Changes to an antibody Fv against early nodulin-like protein 7

The binder covered a surface of strand and adjoining loops, with both charged and nonpolar side chains, on the phytocyanin domain of Arabidopsis thaliana early nodulin-like protein 7. All structures and binding outcomes were computed predictions, with no experiment behind them.

Target sequence: RDFKVGDEFGWRVPLQNDSAVYSHWASSNRFHIGDSLSFVYDKDSVMEVDKWGFYHCNGSDPITAFDNGNSTFDLDRPGLFYFISGSNQHCTSGQRLIVEVMH

Starting Fv: VH: QVQLVQSGAEVKKPGASVKVSCKASGYTLTGYGVNWMRQAPGQGLEWMGWILIKLGKTKYADKFQGRVTFTLDTSISTAYMELSRLRSDDTAVYYCARNFNQGFISGYWGQGTLVTVSS VL: DVVMTQSPLSLPVTLGQPASISCRSSQSLDDGEIIGRIHWYLQKPGQSPQLLIYKFSNRFSGVPDRFSGSGSGTDFTLKISRVEAEDVGVYYCMQRLGSTPTFGQGTKLEIK

Predicted starting complex, target first:
């Protein structure tokens, strides 16, 4: 399956009254190996980072990065994947996502 | 058809700098990272670092930190690698490569640029 | 950094016979956080490297199905089921755990 991150809300700075929008989105879905994530955004970016980068909103050493407005990420292994906006301000405001991929 | 065309061979003296260009065609330079590698004569591949196009972020391998700079000119779809304070052991073929999908998986390579450093 | 060690360094093969190239990493590449971070390249004589296998076992566009990747833990293998003359060159494994890739030292495949 291909999941659009954030559904119709897309990939953007969360609304003030819903700063946990991406953790809620992730918890309402189940991800398996072979699924994909699509990030749709305008004038922004998405980065896969390690755990440290996620919790510190640090995009200076990303595993991968896209800024093309529509980025698809294949979930090709089990376990945790960490994503942030490349903007530190956007990330610290809640534009970040953890996905757990089942065996 | 994605193509990366690099600048021609160069001969330099120790202490000089070299700037290798890597022009992309068949796509815009945005949205993908560019890796730089080198290969000394008779040796294997060595990663030098990468640059992300819109974010402007760079990472240099520790060995080259302080001597290498990656830049780009998006108006002409060209990435550059500049290596300074050249030594004879910097003699190598230098390659640019573009990721083909997510991650830093270099799927499209330039033809290589021979840089020879000799006194 | 993750060290990638290839064997053999030189591999003479008879046309039409199978070939196997091993690559060992200094740490696991198939743990639950970063699986499939091993890739294989071929550098034919006088050419730039070309991608063969990415993310453990996926063939890149245009790569014949006689090429396959396998392995687990720290041990990975590129197999060629029937070697053809066009397969001559130096094969490199490459890992990317995090943002710093490292290459194996290369395996030169020759027709004997």
């Amino acid at each position: 399956r291909d999941f659009k991150v954030g559904d119709e809300f897309g990939w953007r700075v969360p609304l003030q009254n819903d700063s946990a929008v991406y953790s809620h989105w992730a918890s309402s879905n189940r991800f398996h190996i072979g699924d994909s994530l699509s990030f749709v955004y305008d004038k922004d970016s998405v980065m896969e980072v390690d755990k440290w980068g996620f919790y510190h909103c640090n995009g200076s050493d990303p595993i991968t990065a896209f800024d093309n407005g529509n980025s698809t990420f294949d979930l090709d292994r089990p376990g945790l994947f960490y994503f942030i906006s490349g903007s530190n301000q956007h990330c610290t405001s809640g534009q970040r996502l953890i996905v757990e991929v089942m065996h | 058809q994605v193509q990366l065309v690099q600048s021609g061979a160069e001969v330099k003296k120790p202490g000089a700098s070299v700037k290798v260009s890597c022009k992309a065609s068949g796509y815009t330079l945005t949205g993908y990272g560019v890796n730089w590698m080198r290969q000394a004569p008779g040796q294997g591949l060595e990663w030098m670092g990468w640059i992300l196009i819109k974010l402007g972020k760079t990472k240099y391998a520790d060995k080259f930190q302080g001597r290498v700079t990656f830049t780009l000119d998006t108006s002409i779809s060209t990435a550059y690698m500049e290596l300074s304070r050249l030594r004879s052991d910097d003699t190598a073929v230098y390659y640019c490569a573009r990721n083909f999908n997510q991650g830093f998986i270099s799927g499209y390579w330039g033809q290589g640029t021979l840089v020879t450093v000799s006194s | 950094d993750v060290v990638m060690t290839q064997s053999p360094l030189s591999l003479p093969v008879t046309l039409g016979q199978p070939a196997s190239i091993s690559c060992r990493s200094s740490q696991s590449l198939d743990d639950g956080e970063i699986i499939g971070r091993i890739h294989w390249y071929l550098q034919k004589p006088g050419q730039s490297p070309q991608l063969l296998i990415y993310k453990f076992s996926n063939r890149f566009s245009g790569v014949p199905d006689r090429f396959s990747g396998s392995g687990s833990g720290t041990d990975f293998t590129l197999k060629i089921s029937r070697v053809e003359a066009e397969d001559v060159g130096v094969y490199y494994c490459m890992q990317r755990l995090g943002s710093t890739p490292t290459f194996g030292q290369g395996t030169k495949l020759e027709i004997k």

HC and LC mark the binder's heavy and light chains, each numbered sequentially rather than by an antibody scheme. Every mutant was made from the running best and compared with it.

1. HC K54R + Q102Y + F104V changed one residue in CDR-H2 and two in CDR-H3. The starting design had no reliable pose, so none of its residues had assignable contacts. Predicted binding was reduced. The mutant could not be placed with confidence either, which left the result unexplained.

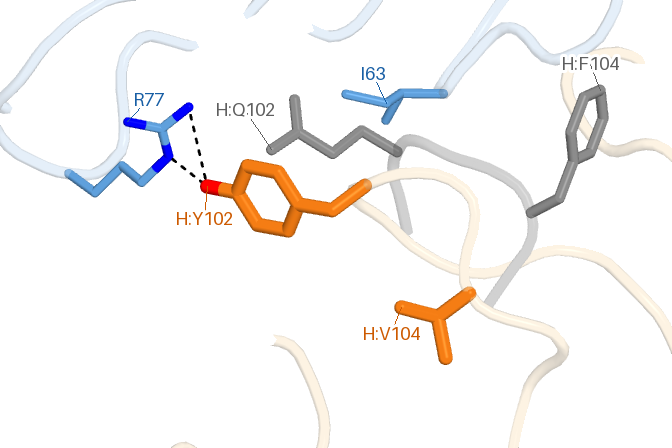
HC Q102Y + F104V near target Ile63 and Arg77, with the old binder laid onto the new pose, old side chains gray, new ones orange and target residues blue. Throughout, dashed lines are the polar contacts of just the one model drawn; the text follows the consensus of the predictions, so the two can differ.

2. HC K57S + HC Q102F + LC S99H removed a positive charge and added two rings, at positions with no known partners. This mutant showed reduced predicted binding. Its position on the target remained uncertain, and the changes were dropped.

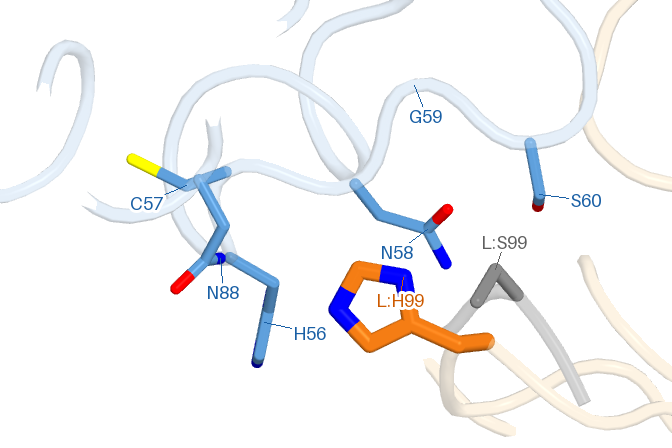
LC S99H near target His56, Asn58 and Ser60, with the old binder overlaid on the new pose.

3. HC G31D + HC G103Y + LC I35L gave side chains to two glycines and reshaped an aliphatic residue in CDR-L1, all without established contacts. The result was reduced predicted binding. Replacing glycine can restrict a loop, but no dependable pose was available to support that explanation.

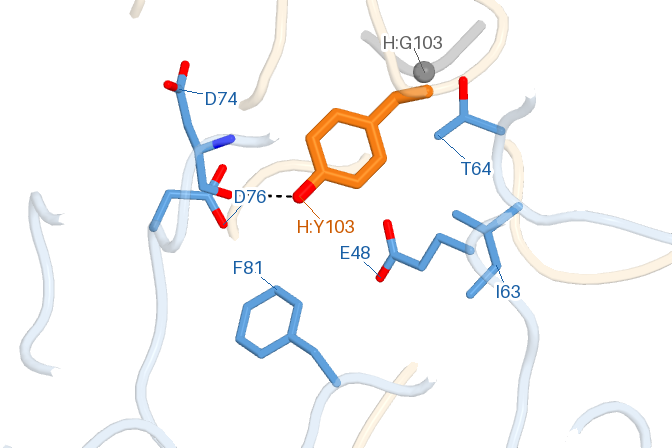
HC G103Y with target Ile63, Thr64, Asp74 and Asp76.

4. HC K54Y + LC G32Y + LC I35D put two tyrosines and an acid in place of residues whose contacts were unknown. Predicted binding was reduced relative to the start, and no convincing binding mode emerged to show why.

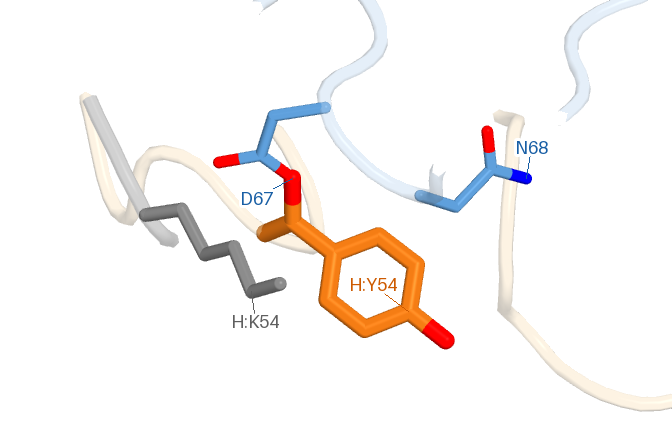
HC K54Y beside target Asp67 and Asn68.

5. HC Q102M + HC F104S + LC I34Y took a ring out of CDR-H3 and added one to CDR-L1, again with no earlier contacts to compare. The combination reduced predicted binding. The complex was too uncertain to interpret.

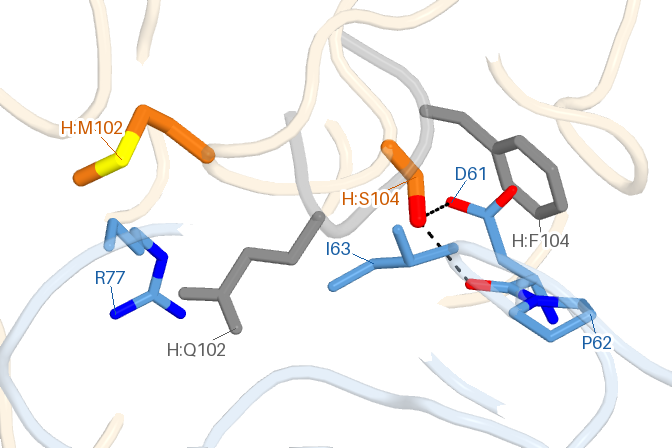
HC F104S + Q102M near target Asp61, Pro62, Ile63 and Arg77, with the old binder superimposed on the new pose.

6. HC Q102Y + LC E33Q + LC S99M enlarged two side chains and neutralized a third, none with a defined partner. Predicted binding came out reduced, with no trustworthy pose to suggest a cause. The starting design remained the running best.

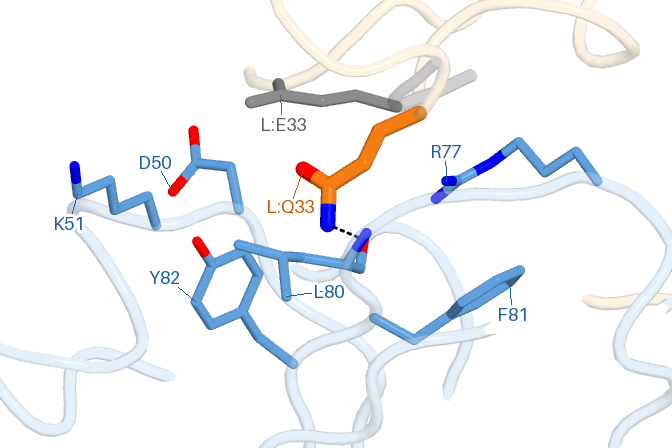
LC E33Q with target Asp50, Lys51, Arg77 and Phe81.

7. HC K54N + HC I105L + LC G32Y exchanged a lysine for a short amide, moved a methyl branch and added a ring, at sites with undetermined contacts. Predicted binding improved, and the mutant became the running best. Contacts could now be read: HC Asn54 lay against target Asp67 and hydrogen-bonded to it through its own backbone, LC Tyr32 rested on target Arg77, and HC Leu105 made no lasting contact. The shorter residue at HC 54 may have let the loop approach the carboxylate, though no change was tested alone.

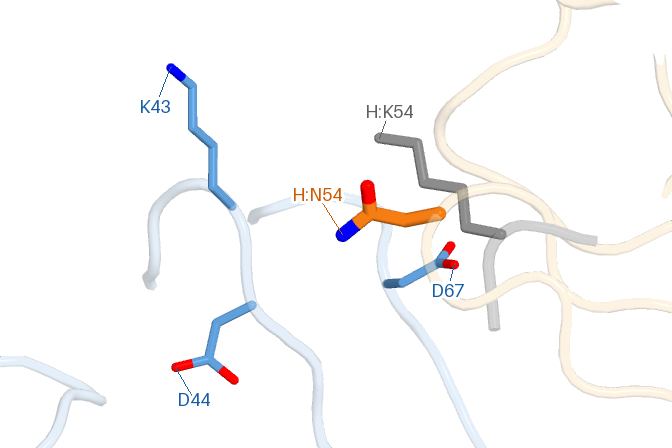
HC K54N with target Lys43, Asp44 and Asp67.

8. HC L52N + HC G103M + LC R96Y came next. HC Leu52 had packed against target Ala65, HC Gly103 had grazed target Thr64 through Phe66, and LC Arg96 had hydrogen-bonded to the backbone of target Ile63. Predicted binding was greatly reduced, and the pose was no longer reliable. Lost nonpolar packing, crowding at the strand or the missing arginine hydrogen bond could each have contributed.

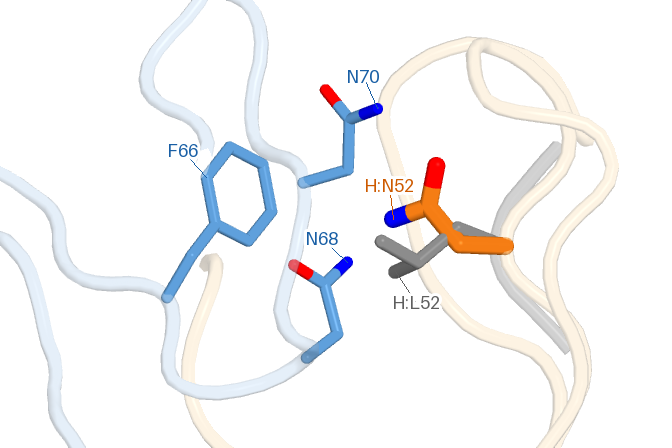
HC L52N near target Phe66, Asn68 and Asn70, with the old binder overlaid on the new pose.

9. HC G31H + L55T + F104I changed each heavy-chain CDR. HC Gly31 had brushed target Asn68, the HC Leu55 backbone had bonded to target Asp67, and HC Phe104 had covered target Pro62 through Ala65. A large reduction in predicted binding followed, leaving no interpretable contacts. Isoleucine may have been a poor substitute for a flat ring lying along the strand, but the other changes could also have been responsible.

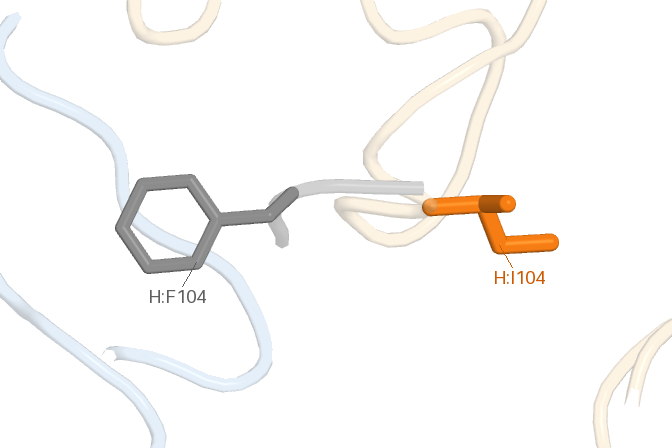
HC F104I with the old binder laid onto the new pose and no target residue near enough to draw.

10. HC G31D + N54G + K57L altered CDR-H1 and CDR-H2. HC Gly31 had lightly touched target Asn68, HC Asn54 had engaged target Asp67, and HC Lys57 had lain on target Met47 while bonding to the backbone of target Gly59. Predicted binding was sharply reduced, and the placement became uncertain. Adding an acid while removing a lysine may have been unfavorable against an aspartate-rich surface.

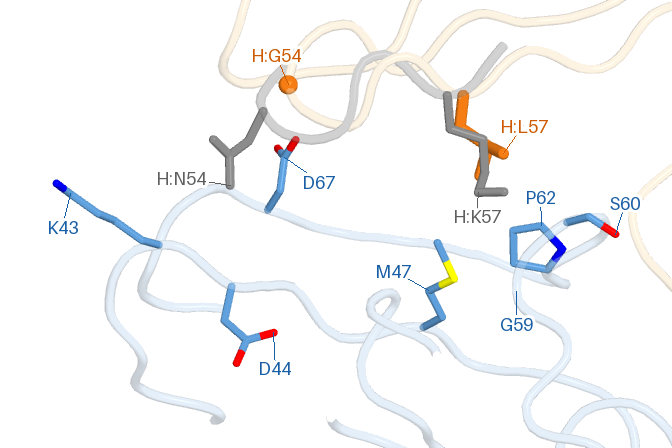
HC K57L + N54G with target Met47, Gly59 and Asp67.

11. HC I53K + LC R37Q + LC R96L added a lysine and removed two arginines. HC Ile53 had only skimmed target Asp67, LC Arg37 had sat near the like-charged target Arg77, and LC Arg96 had bonded to the backbone of target Ile63. The mutant had much reduced predicted binding and no dependable pose. Any relief of repulsion was apparently outweighed. Mutant 8 had also lost LC Arg96, which suggested a role for it without proving one.

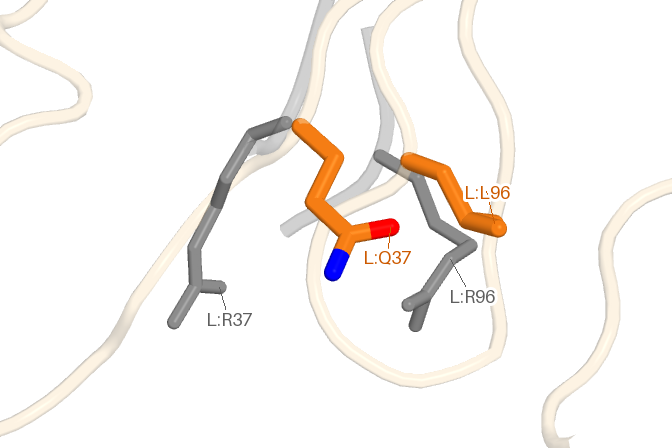
LC R37Q + R96L with the old binder superimposed on the new pose and no target residue within drawing range.

12. HC G31D + HC Q102N + LC Y32P replaced the tyrosine on target Arg77 and two residues with glancing contacts, HC Gly31 at target Asn68 and HC Gln102 at target Thr64, Phe66 and Asp74. Predicted binding was essentially unchanged, so mutant 7 stayed the running best. In a shifted pose, the HC Asp31 backbone bonded to target Asn68, while HC Asn102 hydrogen-bonded with target Thr64, Thr72 and Asp74 and lay against Phe73. HC Leu52 reached target Phe66, HC Asn54 added a bond to target Asp67, and LC Ile35 met target Ile63. However, LC Pro32 had no steady partner, and HC Phe104 left target Pro62 through Thr64. Gains and losses plausibly cancelled.

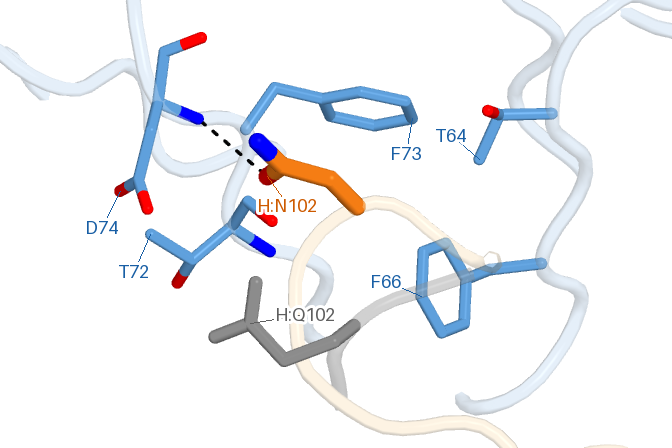
HC Q102N with target Thr64, Thr72, Phe73 and Asp74.

13. HC Q102N + HC G103Q + LC G98K changed residues that had hardly reached the target: the HC pair around target Thr64 and Phe66, and LC Gly98 at target Pro62 and Ile63. Predicted binding was improved, and all three changes were carried forward. HC Asn102 rested on target Thr72, and HC Gln103 hydrogen-bonded to target Asp74. LC Lys98 lay against target Asp50 and Asp61, forming a salt bridge with Asp50. Reaching these acids from former glycine positions probably outweighed the contacts HC Phe104 lost with target Pro62 and Ala65.

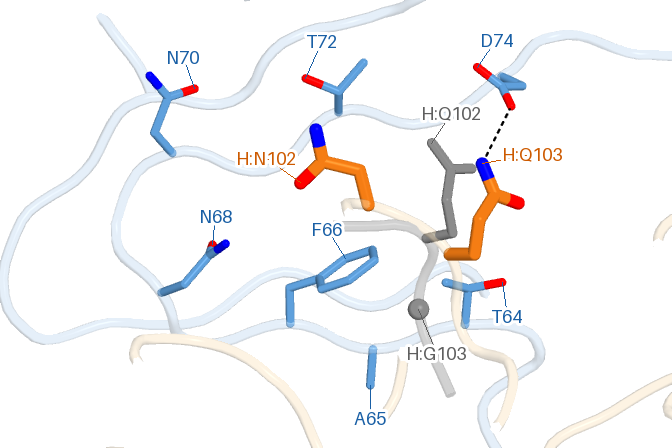
HC Q102N + G103Q with target Thr64, Phe66, Thr72 and Asp74.

14. HC N54G + HC K57L + LC D31G was made from mutant 13. HC Asn54 had packed and hydrogen-bonded with target Asp67, HC Lys57 had touched target Met47, and LC Asp31 had no stable contact. With improved predicted binding, this became the running best. The backbones of HC Gly54 and Leu57 bonded to target Asp67, and the leucine also packed against it. HC Leu55 gained a main-chain bond with Asp67 and contact with target Lys43, HC Leu52 reached target Phe66, and LC Gly31 stayed unengaged. Glycine may have let the loop close around the aspartate. The same HC pair had accompanied a large reduction in mutant 10, so context mattered, perhaps because an acid was removed here rather than added, or because the changes from mutant 13 were present.

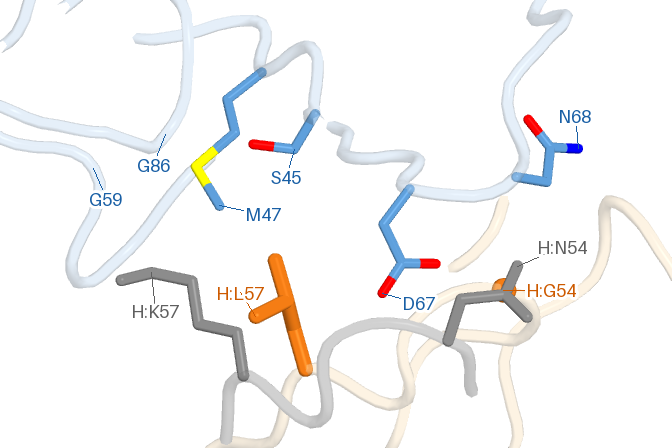
HC K57L + N54G with target Ser45, Met47, Asp67 and Asn68.

Mutant 14 was the best overall, with greatly improved predicted binding over the start and a moderately confident interface. It carried HC K54G + K57L + Q102N + G103Q + I105L and LC D31G + G32Y + G98K.

Final Fv: VH: QVQLVQSGAEVKKPGASVKVSCKASGYTLTGYGVNWMRQAPGQGLEWMGWILIGLGLTKYADKFQGRVTFTLDTSISTAYMELSRLRSDDTAVYYCARNFNNQFLSGYWGQGTLVTVSS VL: DVVMTQSPLSLPVTLGQPASISCRSSQSLDGYEIIGRIHWYLQKPGQSPQLLIYKFSNRFSGVPDRFSGSGSGTDFTLKISRVEAEDVGVYYCMQRLKSTPTFGQGTKLEIK

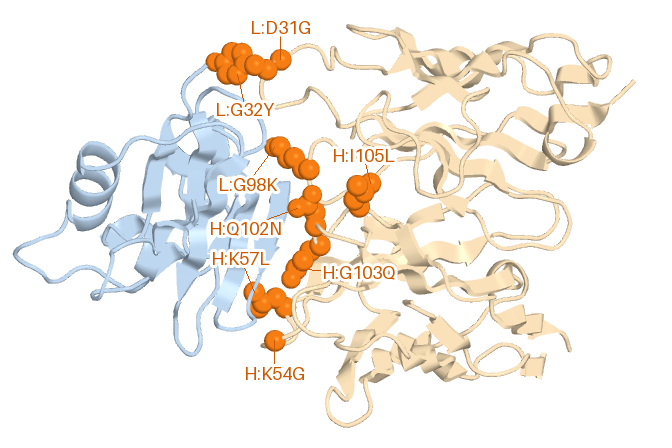
The whole final complex, with the target pale blue, the binder pale orange and side chains that differ from the start as orange spheres.

The predictions favored a CDR-H2 loop that held target Asp67 through the backbone of HC 54 to 57, with a small residue at 54 and leucines at 55 and 57. They also favored nonpolar cover over target Pro62 through Phe66 from HC Trp50, Leu52 and Phe104, joined by HC Gln103, which ended against Phe66. The target's other acids suited basic or hydroxyl partners: LC Lys98 for Asp50, LC Lys55 for Asp76, and LC Ser99 and Thr100 for Asp61.

The predictions disfavored combinations that replaced HC Leu52, HC Leu55, HC Phe104 or LC Arg96, or that put arginine or tyrosine at HC 54, or an aromatic or methionine at HC 102. Because changes always came in groups, each single-position preference remained an inference.